Scientist: The target is nitrogen regulatory protein P-II from *Treponema*, and the starting binder is a nanobody; residues are numbered sequentially along each chain.
Target sequence: MFRAEIIANNSVQDDIIEVLEENIPGILYTIQPLAHGRGGNDYKLGSGTWPETNFILVSYIDDEDKDSVRAIIAAVKKRFPDEGIKLFFVRAED
Starting binder sequence: DVQLQESGGGLVQAGGSLRLSCAASGSIDDFLIMGWWRQAPGKEREFVARIIIGGGTYLADSVKGRFTISIDSAENTLALQMNRLKPEDTAVYYCFALFDRSYWGQGTQVTVSS

Computed backbone of the complex, before any changes:
Amino acid sequence: MFRAEIIANNSVQDDIIEVLEENIPGILYTIQPLAHGRGGNDYKLGSGTWPETNFILVSYIDDEDKDSVRAIIAAVKKRFPDEGIKLFFVRAED
Amino acid sequence: DVQLQESGGGLVQAGGSLRLSCAASGSIDDFLIMGWWRQAPGKEREFVARIIIGGGTYLADSVKGRFTISIDSAENTLALQMNRLKPEDTAVYYCFALFDRSYWGQGTQVTVSS
């Protein structure tokens, strides 16, 4: 089992969820919808100067879905090449 | 833009076989995932099989041991070999591909008579 963790700008949240649900039917996830952070050349602080924010999506997936999640994020990156979209996998047990 | 066209659907008796093909515009080697979904009348669309380009294959439990998914790179096609067909396999079968988003074919009807 893996925990998939996706960190990205809220502007692409719906696009990520759409591709996940289309390609992994019944995928379960939890979203922390407001996160602040520092990216390469900018900040996402939810402020007047830096109004953008991130979200964190966490999904516990079977080992066989790991490569599908990687492919899904690669697809979203093709549509939004300038967006910082981060994907991490952590090995997990329930 | 990606265009997908299915072929090979038809009427077959239970226990029989069919082979579906999906032709893609552009090179299949550029895709990330290809696969098959199906929809029976009055039911939601159901996952059948997928192949990760350069990776492994995955089949739904209801078709494991009976269906095989494959890519013919020379013909630039995705195939679904369906063996030991059952009336429950009756559905419209859709090819799909993931490149920058999901793309779907128009569907091909498969009817399995008892």
The structures here are computed, and so is every binding effect we mention; none of it is measured. The first variant changes arginine 50 to tyrosine in CDR2 and phenylalanine 99 to isoleucine in CDR3. In the starting baseline, Arg50 forms a salt bridge with target Asp65 and a hydrogen bond to target Ser68, while Phe99 packs against target Lys78. Do these mutations reduce predicted binding to the target?

Colleague: Yes, by a large margin, so the baseline stays as it is. The modelled pose is too uncertain to assign new contacts. Tyrosine carries no positive charge to pair with Asp65, which probably contributes, but the two mutations can't be separated here.

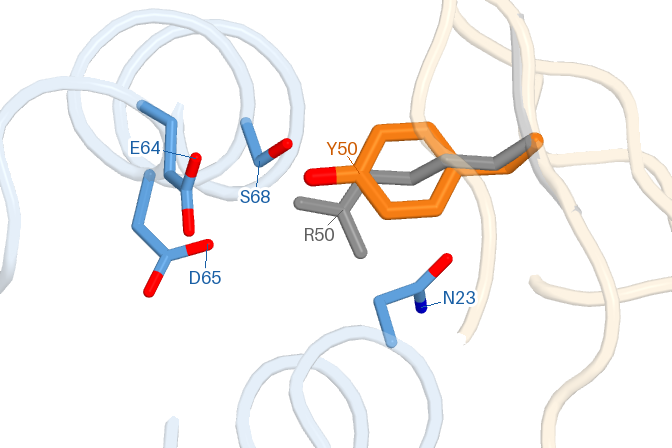
Arginine 50 to tyrosine, with the old side chain in gray, the new one in orange and target residues Asn23, Glu64, Asp65 and Ser68 in blue. Only one of the repeated predictions is pictured each time, with dashes for its possible hydrogen bonds; the discussion ignores those that don't recur across predictions.

Scientist: Next come leucine 32 to glutamate in CDR1 and phenylalanine 99 to tyrosine in CDR3. Leu32 packs on Ala71, Ala74, Ala75 and Lys78 of a target helix, and Phe99 on that same lysine. Tell me whether this variant is predicted to gain or lose affinity for the target.

Colleague: It is predicted to gain affinity, and it becomes the baseline. Glu32 keeps all of Leu32's packing and adds a salt bridge with Lys78. Tyr99 still packs on Lys78 and also bonds to it through its own backbone, as does the binder's Asp30. An acidic side chain beside a lysine is a likely reason for the gain, though tyrosine 99 may share in it.

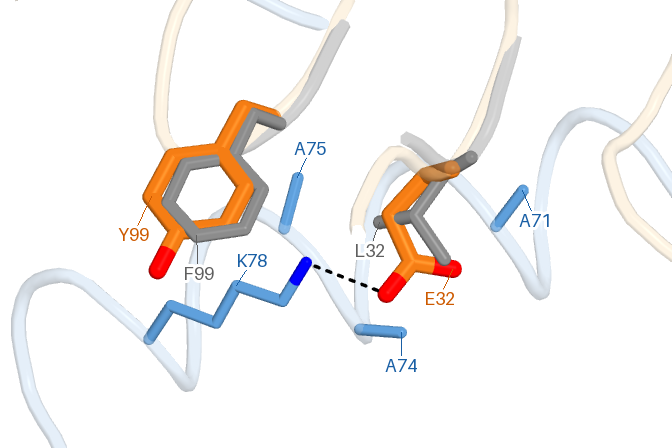
Leucine 32 to glutamate and phenylalanine 99 to tyrosine, with target residues Ala71, Ala74, Ala75 and Lys78.

Scientist: Now arginine 50 to alanine, together with phenylalanine 96 to valine in CDR3. Arg50 still holds Asp65 and Ser68, and Phe96 packs on target Asn23. If the binder carried both mutations, would its predicted binding get stronger?

Colleague: No, it would weaken greatly, and the baseline is kept. Again the model settles on no reliable pose, so new contacts can't be described. Alanine can neither pair with Asp65 nor hydrogen-bond to Ser68 through its side chain, a plausible cause, although the smaller residue at 96 may also matter.

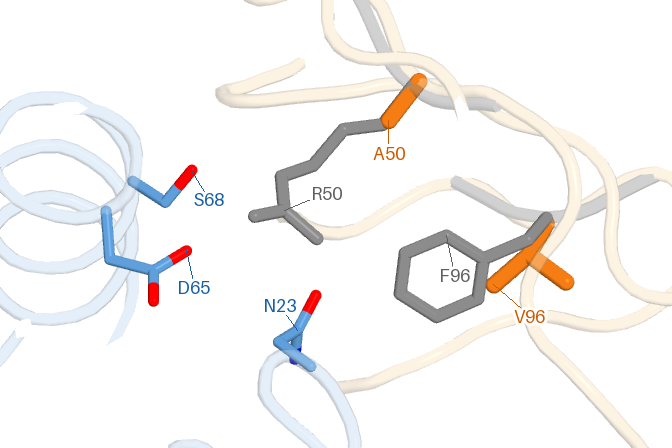
Arginine 50 to alanine and phenylalanine 96 to valine, with target residues Asn23, Asp65 and Ser68.

Scientist: The next variant has phenylalanine 31 to asparagine in CDR1 and aspartate 100 to glycine in CDR3. Phe31 only grazes target Lys78, while Asp100 packs on target Arg79. I'm curious whether these mutations are predicted to leave the target bound more firmly than the baseline does.

Colleague: Less firmly, by prediction, so they aren't carried forward. Asn31 has no lasting contact with the target, and Gly100 makes only faint ones, around Lys78 and Arg79. The binder's Glu32 also loses its packing on Lys78. Glycine removes a negative charge from beside two basic residues, which may be part of the cost.

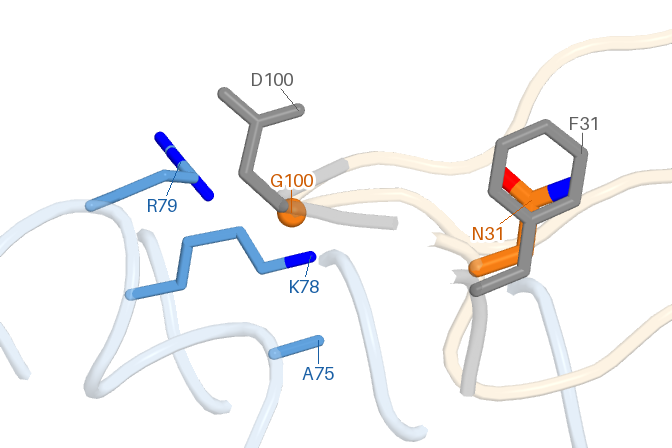
Aspartate 100 to glycine and phenylalanine 31 to asparagine, with target residues Ala75, Lys78 and Arg79.

Scientist: Here is a single mutation, leucine 98 to isoleucine in CDR3. Leu98 packs on target Val19, Ile72 and Ala75. Would you expect it to destabilise the modelled complex?

Colleague: Yes, the complex is predicted to be less stable, and leucine stays. Ile98 keeps Val19 but exchanges Ile72 and Ala75 for Asn23. Trading nonpolar neighbours for a polar one probably suits a greasy side chain less well. With nothing else changed, the effect belongs to this position.

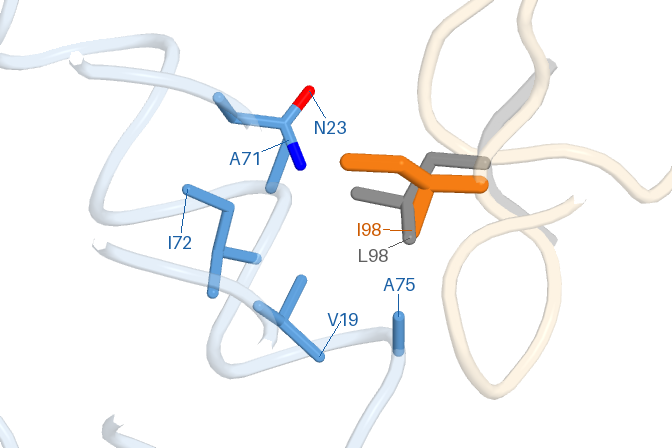
Leucine 98 to isoleucine, with target residues Val19, Asn23, Ala71, Ile72 and Ala75.

Scientist: What about leucine 98 to phenylalanine, combined with tyrosine 58 to asparagine in CDR2? Leu98 sits on the same nonpolar patch, and Tyr58 packs on target Glu64. Does this pair reduce predicted binding?

Colleague: Yes, substantially; the baseline doesn't move. Asn58 hydrogen-bonds to Ser68 and to the backbone of Glu64, and the binder's Lys64 gains a salt bridge with that glutamate. But Phe98 loses Ile72, Asp30 loses its backbone bond to Lys78, and Glu32 no longer packs on Ala71 or Ala74. Phenylalanine may be too bulky for this patch, though asparagine 58 could share the blame.

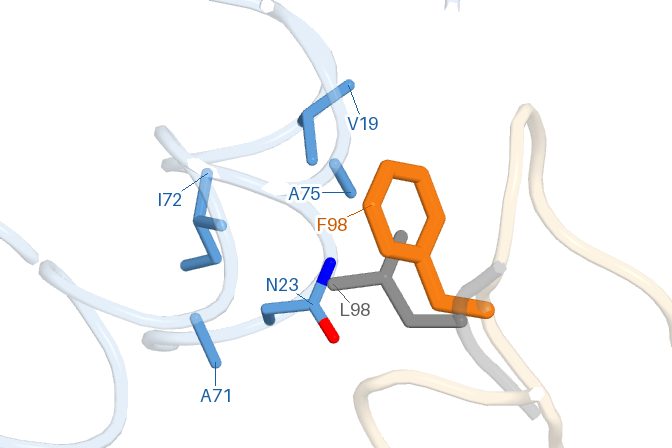
Leucine 98 to phenylalanine, with target residues Val19, Asn23, Ala71, Ile72 and Ala75.

Scientist: Two CDR2 mutations now: isoleucine 52 to valine and glycine 56 to serine. Ile52 packs on target Asp67 and Ser68, and Gly56 has no lasting contact. Is this variant predicted to gain or lose affinity?

Colleague: It gains affinity in the prediction and becomes the new baseline. Val52 keeps the same packing, while Ser56 forms a hydrogen bond to Asp67. In the framework, Phe47 again packs on target Pro25. A small polar side chain suits an acidic neighbour, so serine is a reasonable explanation, but valine's share is unknown.

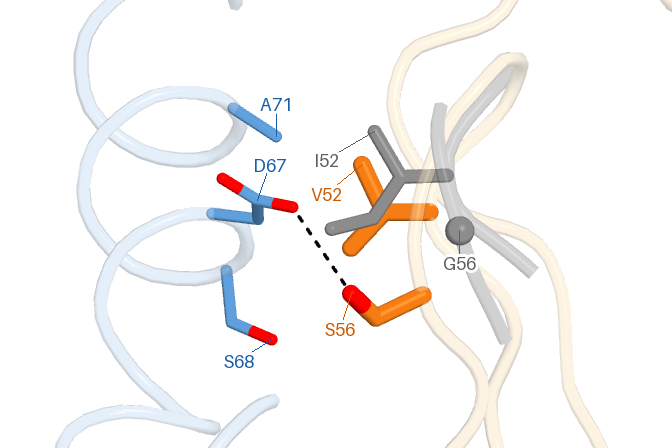
Isoleucine 52 to valine and glycine 56 to serine, with target residues Asp67, Ser68 and Ala71.

Scientist: Back in CDR3, take leucine 98 to valine with aspartate 100 to serine. Leu98 packs on Val19, Ile72 and Ala75, and Asp100 on Arg79. If the binder carried these, would its predicted binding get stronger?

Colleague: No, it would be expected to weaken, so both are dropped. Val98 and Ser100 each make only slight contact with the target. Ile33 does pick up Ile72, and Tyr99's backbone bonds to Lys78, but that evidently doesn't compensate. Both new side chains are smaller, which likely leaves less surface in contact.

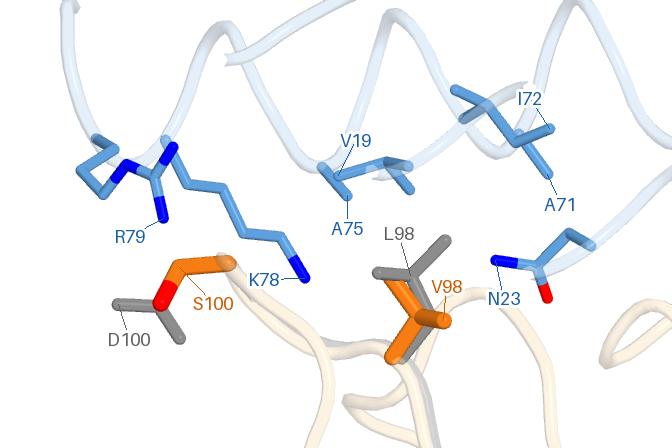
Leucine 98 to valine and aspartate 100 to serine, with target residues Val19, Asn23, Ala71, Ile72, Ala75, Lys78 and Arg79.

Scientist: Then glutamate 32 to phenylalanine, with serine 102 to arginine in CDR3. Glu32 packs along the helix and pairs with Lys78; Ser102 hydrogen-bonds to target Glu22. Is the target predicted to be held more firmly than in the baseline?

Colleague: No, less firmly, and the baseline stands. Phe32 keeps the packing but has no charge to offer Lys78, and Asp30's backbone bond to that lysine disappears. Arg102 gains a salt bridge with Glu22, yet the variant still loses overall. Losing the charge pair at 32 is a likely contributor.

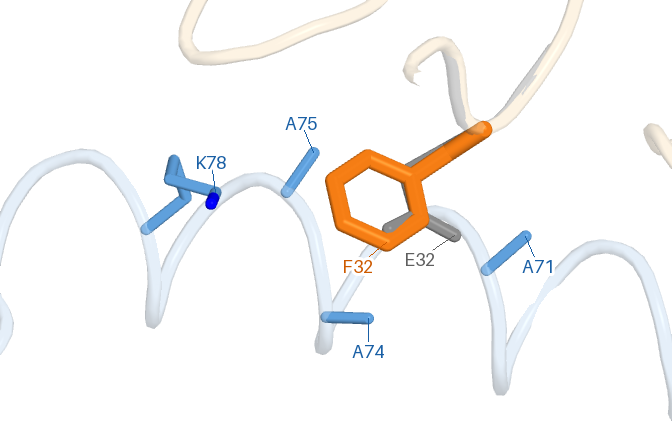
Glutamate 32 to phenylalanine, with target residues Ala71, Ala74, Ala75 and Lys78.

Scientist: In CDR2 again, serine 56 to arginine and tyrosine 58 to phenylalanine. Ser56 hydrogen-bonds to Asp67, and Tyr58 packs on Glu64. Would you expect these to destabilise the modelled complex?

Colleague: Yes, it is predicted to be less stable, so neither is adopted. That is surprising from the contacts: Arg56 forms a salt bridge with Asp67, Phe58 still packs on Glu64, and Phe96 gains packing on Asn23. Nothing in the contacts explains the loss.

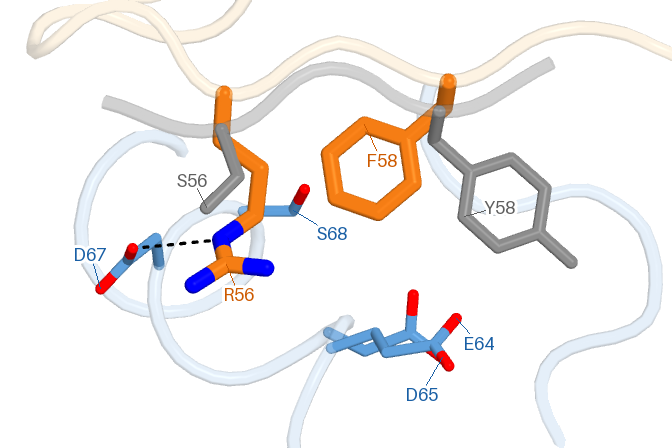
Serine 56 to arginine and tyrosine 58 to phenylalanine, with target residues Glu64, Asp65, Asp67 and Ser68.

Scientist: Consider tyrosine 99 to glutamate and arginine 101 to serine, both in CDR3. Tyr99 packs on Lys78, while Arg101 packs on Arg79 despite their like charges. Do these reduce predicted binding?

Colleague: No, predicted binding holds at about the same level, and the baseline is retained. Glu99 makes only light contact with Ala75 and Lys78, and Ser101 none that lasts. Elsewhere, Val52 reaches Ala71, and Phe96 packs on Glu22 and Asn23. Relief from the arginine–arginine repulsion may offset the lost packing.

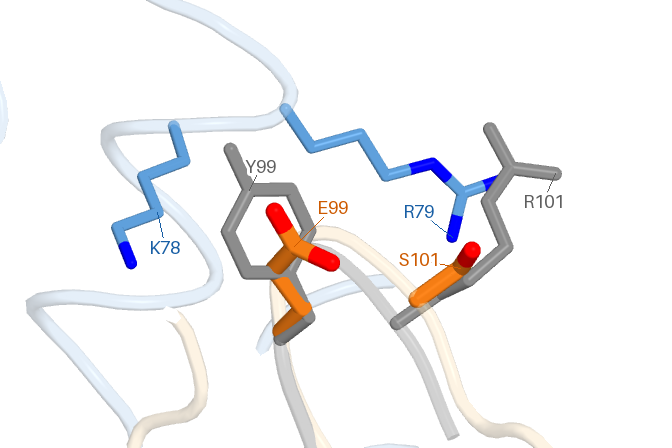
Tyrosine 99 to glutamate and arginine 101 to serine, with target residues Lys78 and Arg79.

Scientist: Another single mutation: serine 102 to methionine. Ser102 hydrogen-bonds to Glu22. Is affinity predicted to rise or fall?

Colleague: It rises, and this variant becomes the baseline. Met102 gives up the hydrogen bond but packs on both Glu22 and Asn23. Nearby, Trp37 now packs on Glu22 and hydrogen-bonds to its backbone, and Arg50 packs on Ser68. Methionine's longer, nonpolar side chain probably covers more surface than serine can.

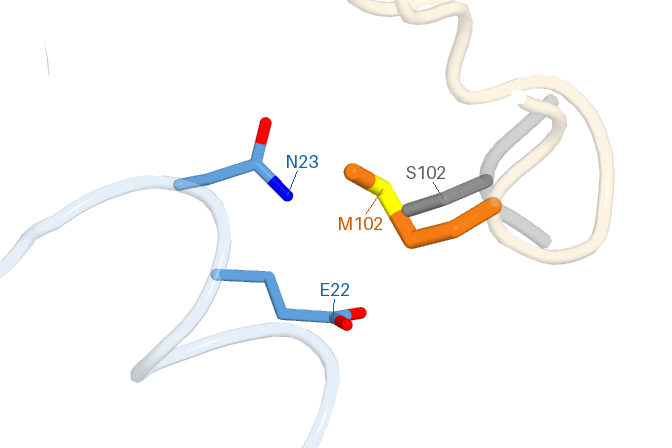
Serine 102 to methionine, with target residues Glu22 and Asn23.

Scientist: Suppose valine 52 returns to isoleucine while phenylalanine 96 becomes tryptophan. Val52 packs on Asp67 and Ser68; Phe96 just brushes Asn23. Would predicted binding get stronger?

Colleague: No, it would weaken, so the baseline keeps valine and phenylalanine. Ile52 packs as valine does, and Trp96 packs on Asn23. However, Ile33 and Met102 both lose their packing on Asn23, and Arg50 loses its packing on Ser68. The large tryptophan may be crowding its neighbours, but isoleucine's part can't be ruled out.

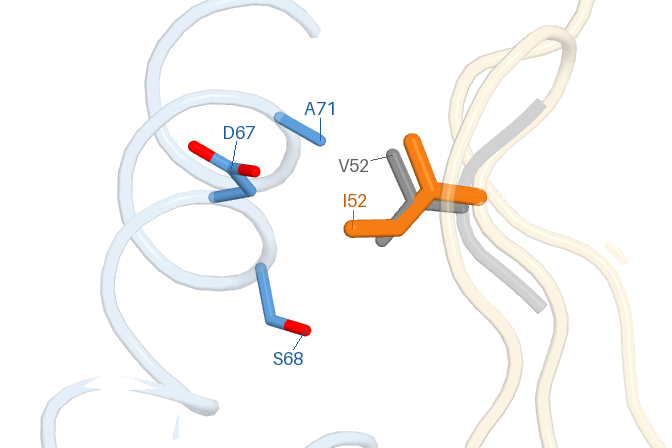
Valine 52 to isoleucine, with target residues Asp67, Ser68 and Ala71.

Scientist: Now tyrosine 58 to histidine alone, where the tyrosine packs on Glu64. Is the target predicted to be bound more firmly?

Colleague: No, just as firmly, and the baseline is unchanged. His58 has only slight contact with Glu64 and Asp65. The tyrosine's packing here therefore seems to add little to predicted strength.

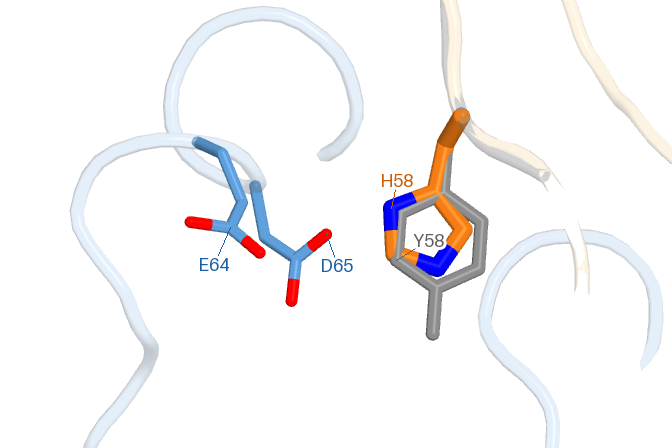
Tyrosine 58 to histidine, with target residues Glu64 and Asp65.

Scientist: And serine 56 to isoleucine with arginine 101 to methionine? Ser56 now lies only lightly against Glu64 and Asp67, and Arg101 still packs on Arg79. Would you expect a less stable complex?

Colleague: Yes, the prediction is a less stable complex, and both mutations are set aside. Ile56 packs on Asp67, Met101 has only faint contact with Arg79, and Ile33 gains Ile72 while Arg50 loses its packing on Ser68. A nonpolar side chain beside acidic Asp67 is a plausible drawback, though methionine 101 may contribute.

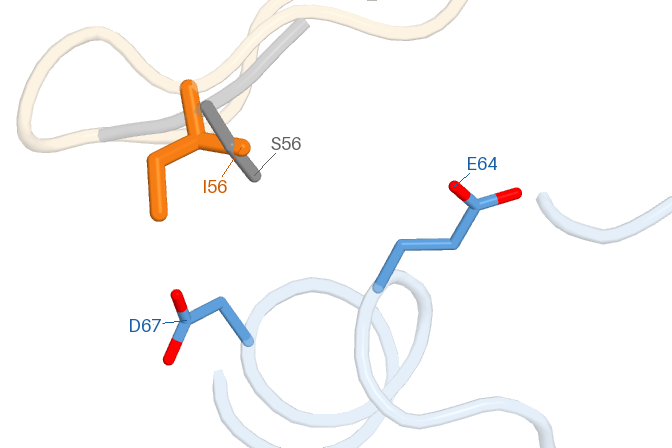
Serine 56 to isoleucine, with target residues Glu64 and Asp67.

Scientist: Take valine 52 to histidine and phenylalanine 96 to valine. Val52 packs on Asp67 and Ser68, and Phe96 has its light touch on Asn23. Do they reduce predicted binding?

Colleague: Yes, they do, and the baseline remains. His52 keeps the packing, but Val96 has no lasting target contact. Arg50 and Tyr58 gain hydrogen bonds, to the Glu64 backbone and to Asp67, and Leu98 reaches Ala71. Against that, Glu32 loses packing on Ala75 and Lys78, and Ile33 loses Asn23. Those losses may outweigh the gains.

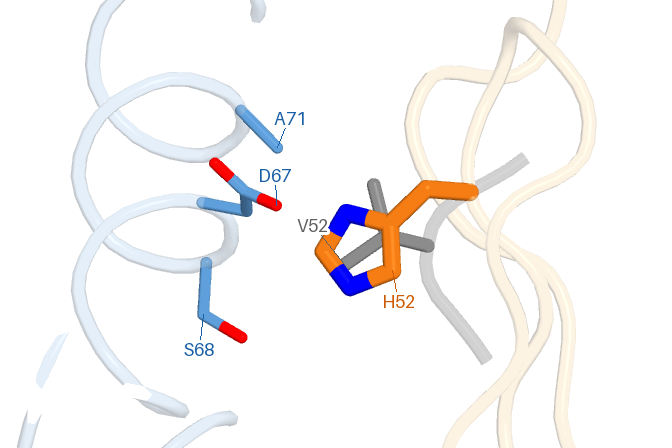
Valine 52 to histidine, with target residues Asp67, Ser68 and Ala71.

Scientist: Which design is best overall, then?

Colleague: The one with glutamate 32, valine 52, serine 56, tyrosine 99 and methionine 102. It is predicted to bind far better than the starting design.
Final binder sequence: DVQLQESGGGLVQAGGSLRLSCAASGSIDDFEIMGWWRQAPGKEREFVARIVIGGSTYLADSVKGRFTISIDSAENTLALQMNRLKPEDTAVYYCFALYDRMYWGQGTQVTVSS

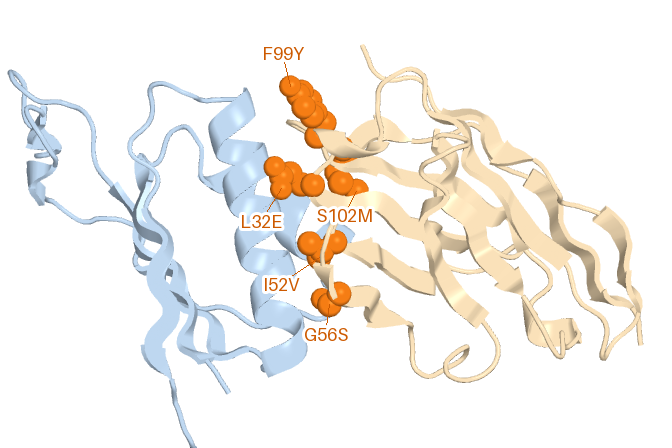
The whole final complex, with the target in pale blue, the binder in pale orange and the side chains that differ from the start as orange spheres.

Scientist: So what does this target want from a binder?

Colleague: The predictions favor matching charge along its helices. Keep arginine at 50 for Asp65 and Ser68: both variants without it fall far behind, though each carried a second mutation. An acidic residue at 32 suits Lys78 while still packing on the alanines.

At 98, keep leucine against Val19, Ile72 and Ala75. Isoleucine alone is worse, and valine and phenylalanine also lose, in combinations. At 102, a long nonpolar side chain such as methionine is favored over serine against Glu22 and Asn23; arginine appears only in a losing pair.

The rest is less certain. Serine at 56 looks suitable beside Asp67, whereas arginine and isoleucine there occur in weaker variants. Valine at 52 and phenylalanine at 96 are the safer choices, and aspartate at 100 seems worth keeping near Lys78 and Arg79, but none of these was isolated. Position 58 tolerates histidine. At 99, tyrosine is a sound choice, though glutamate held level when paired with serine 101.

Above all, avoid giving up the charge at 50 or reshaping leucine 98, and don't assume that an added salt bridge means stronger predicted binding.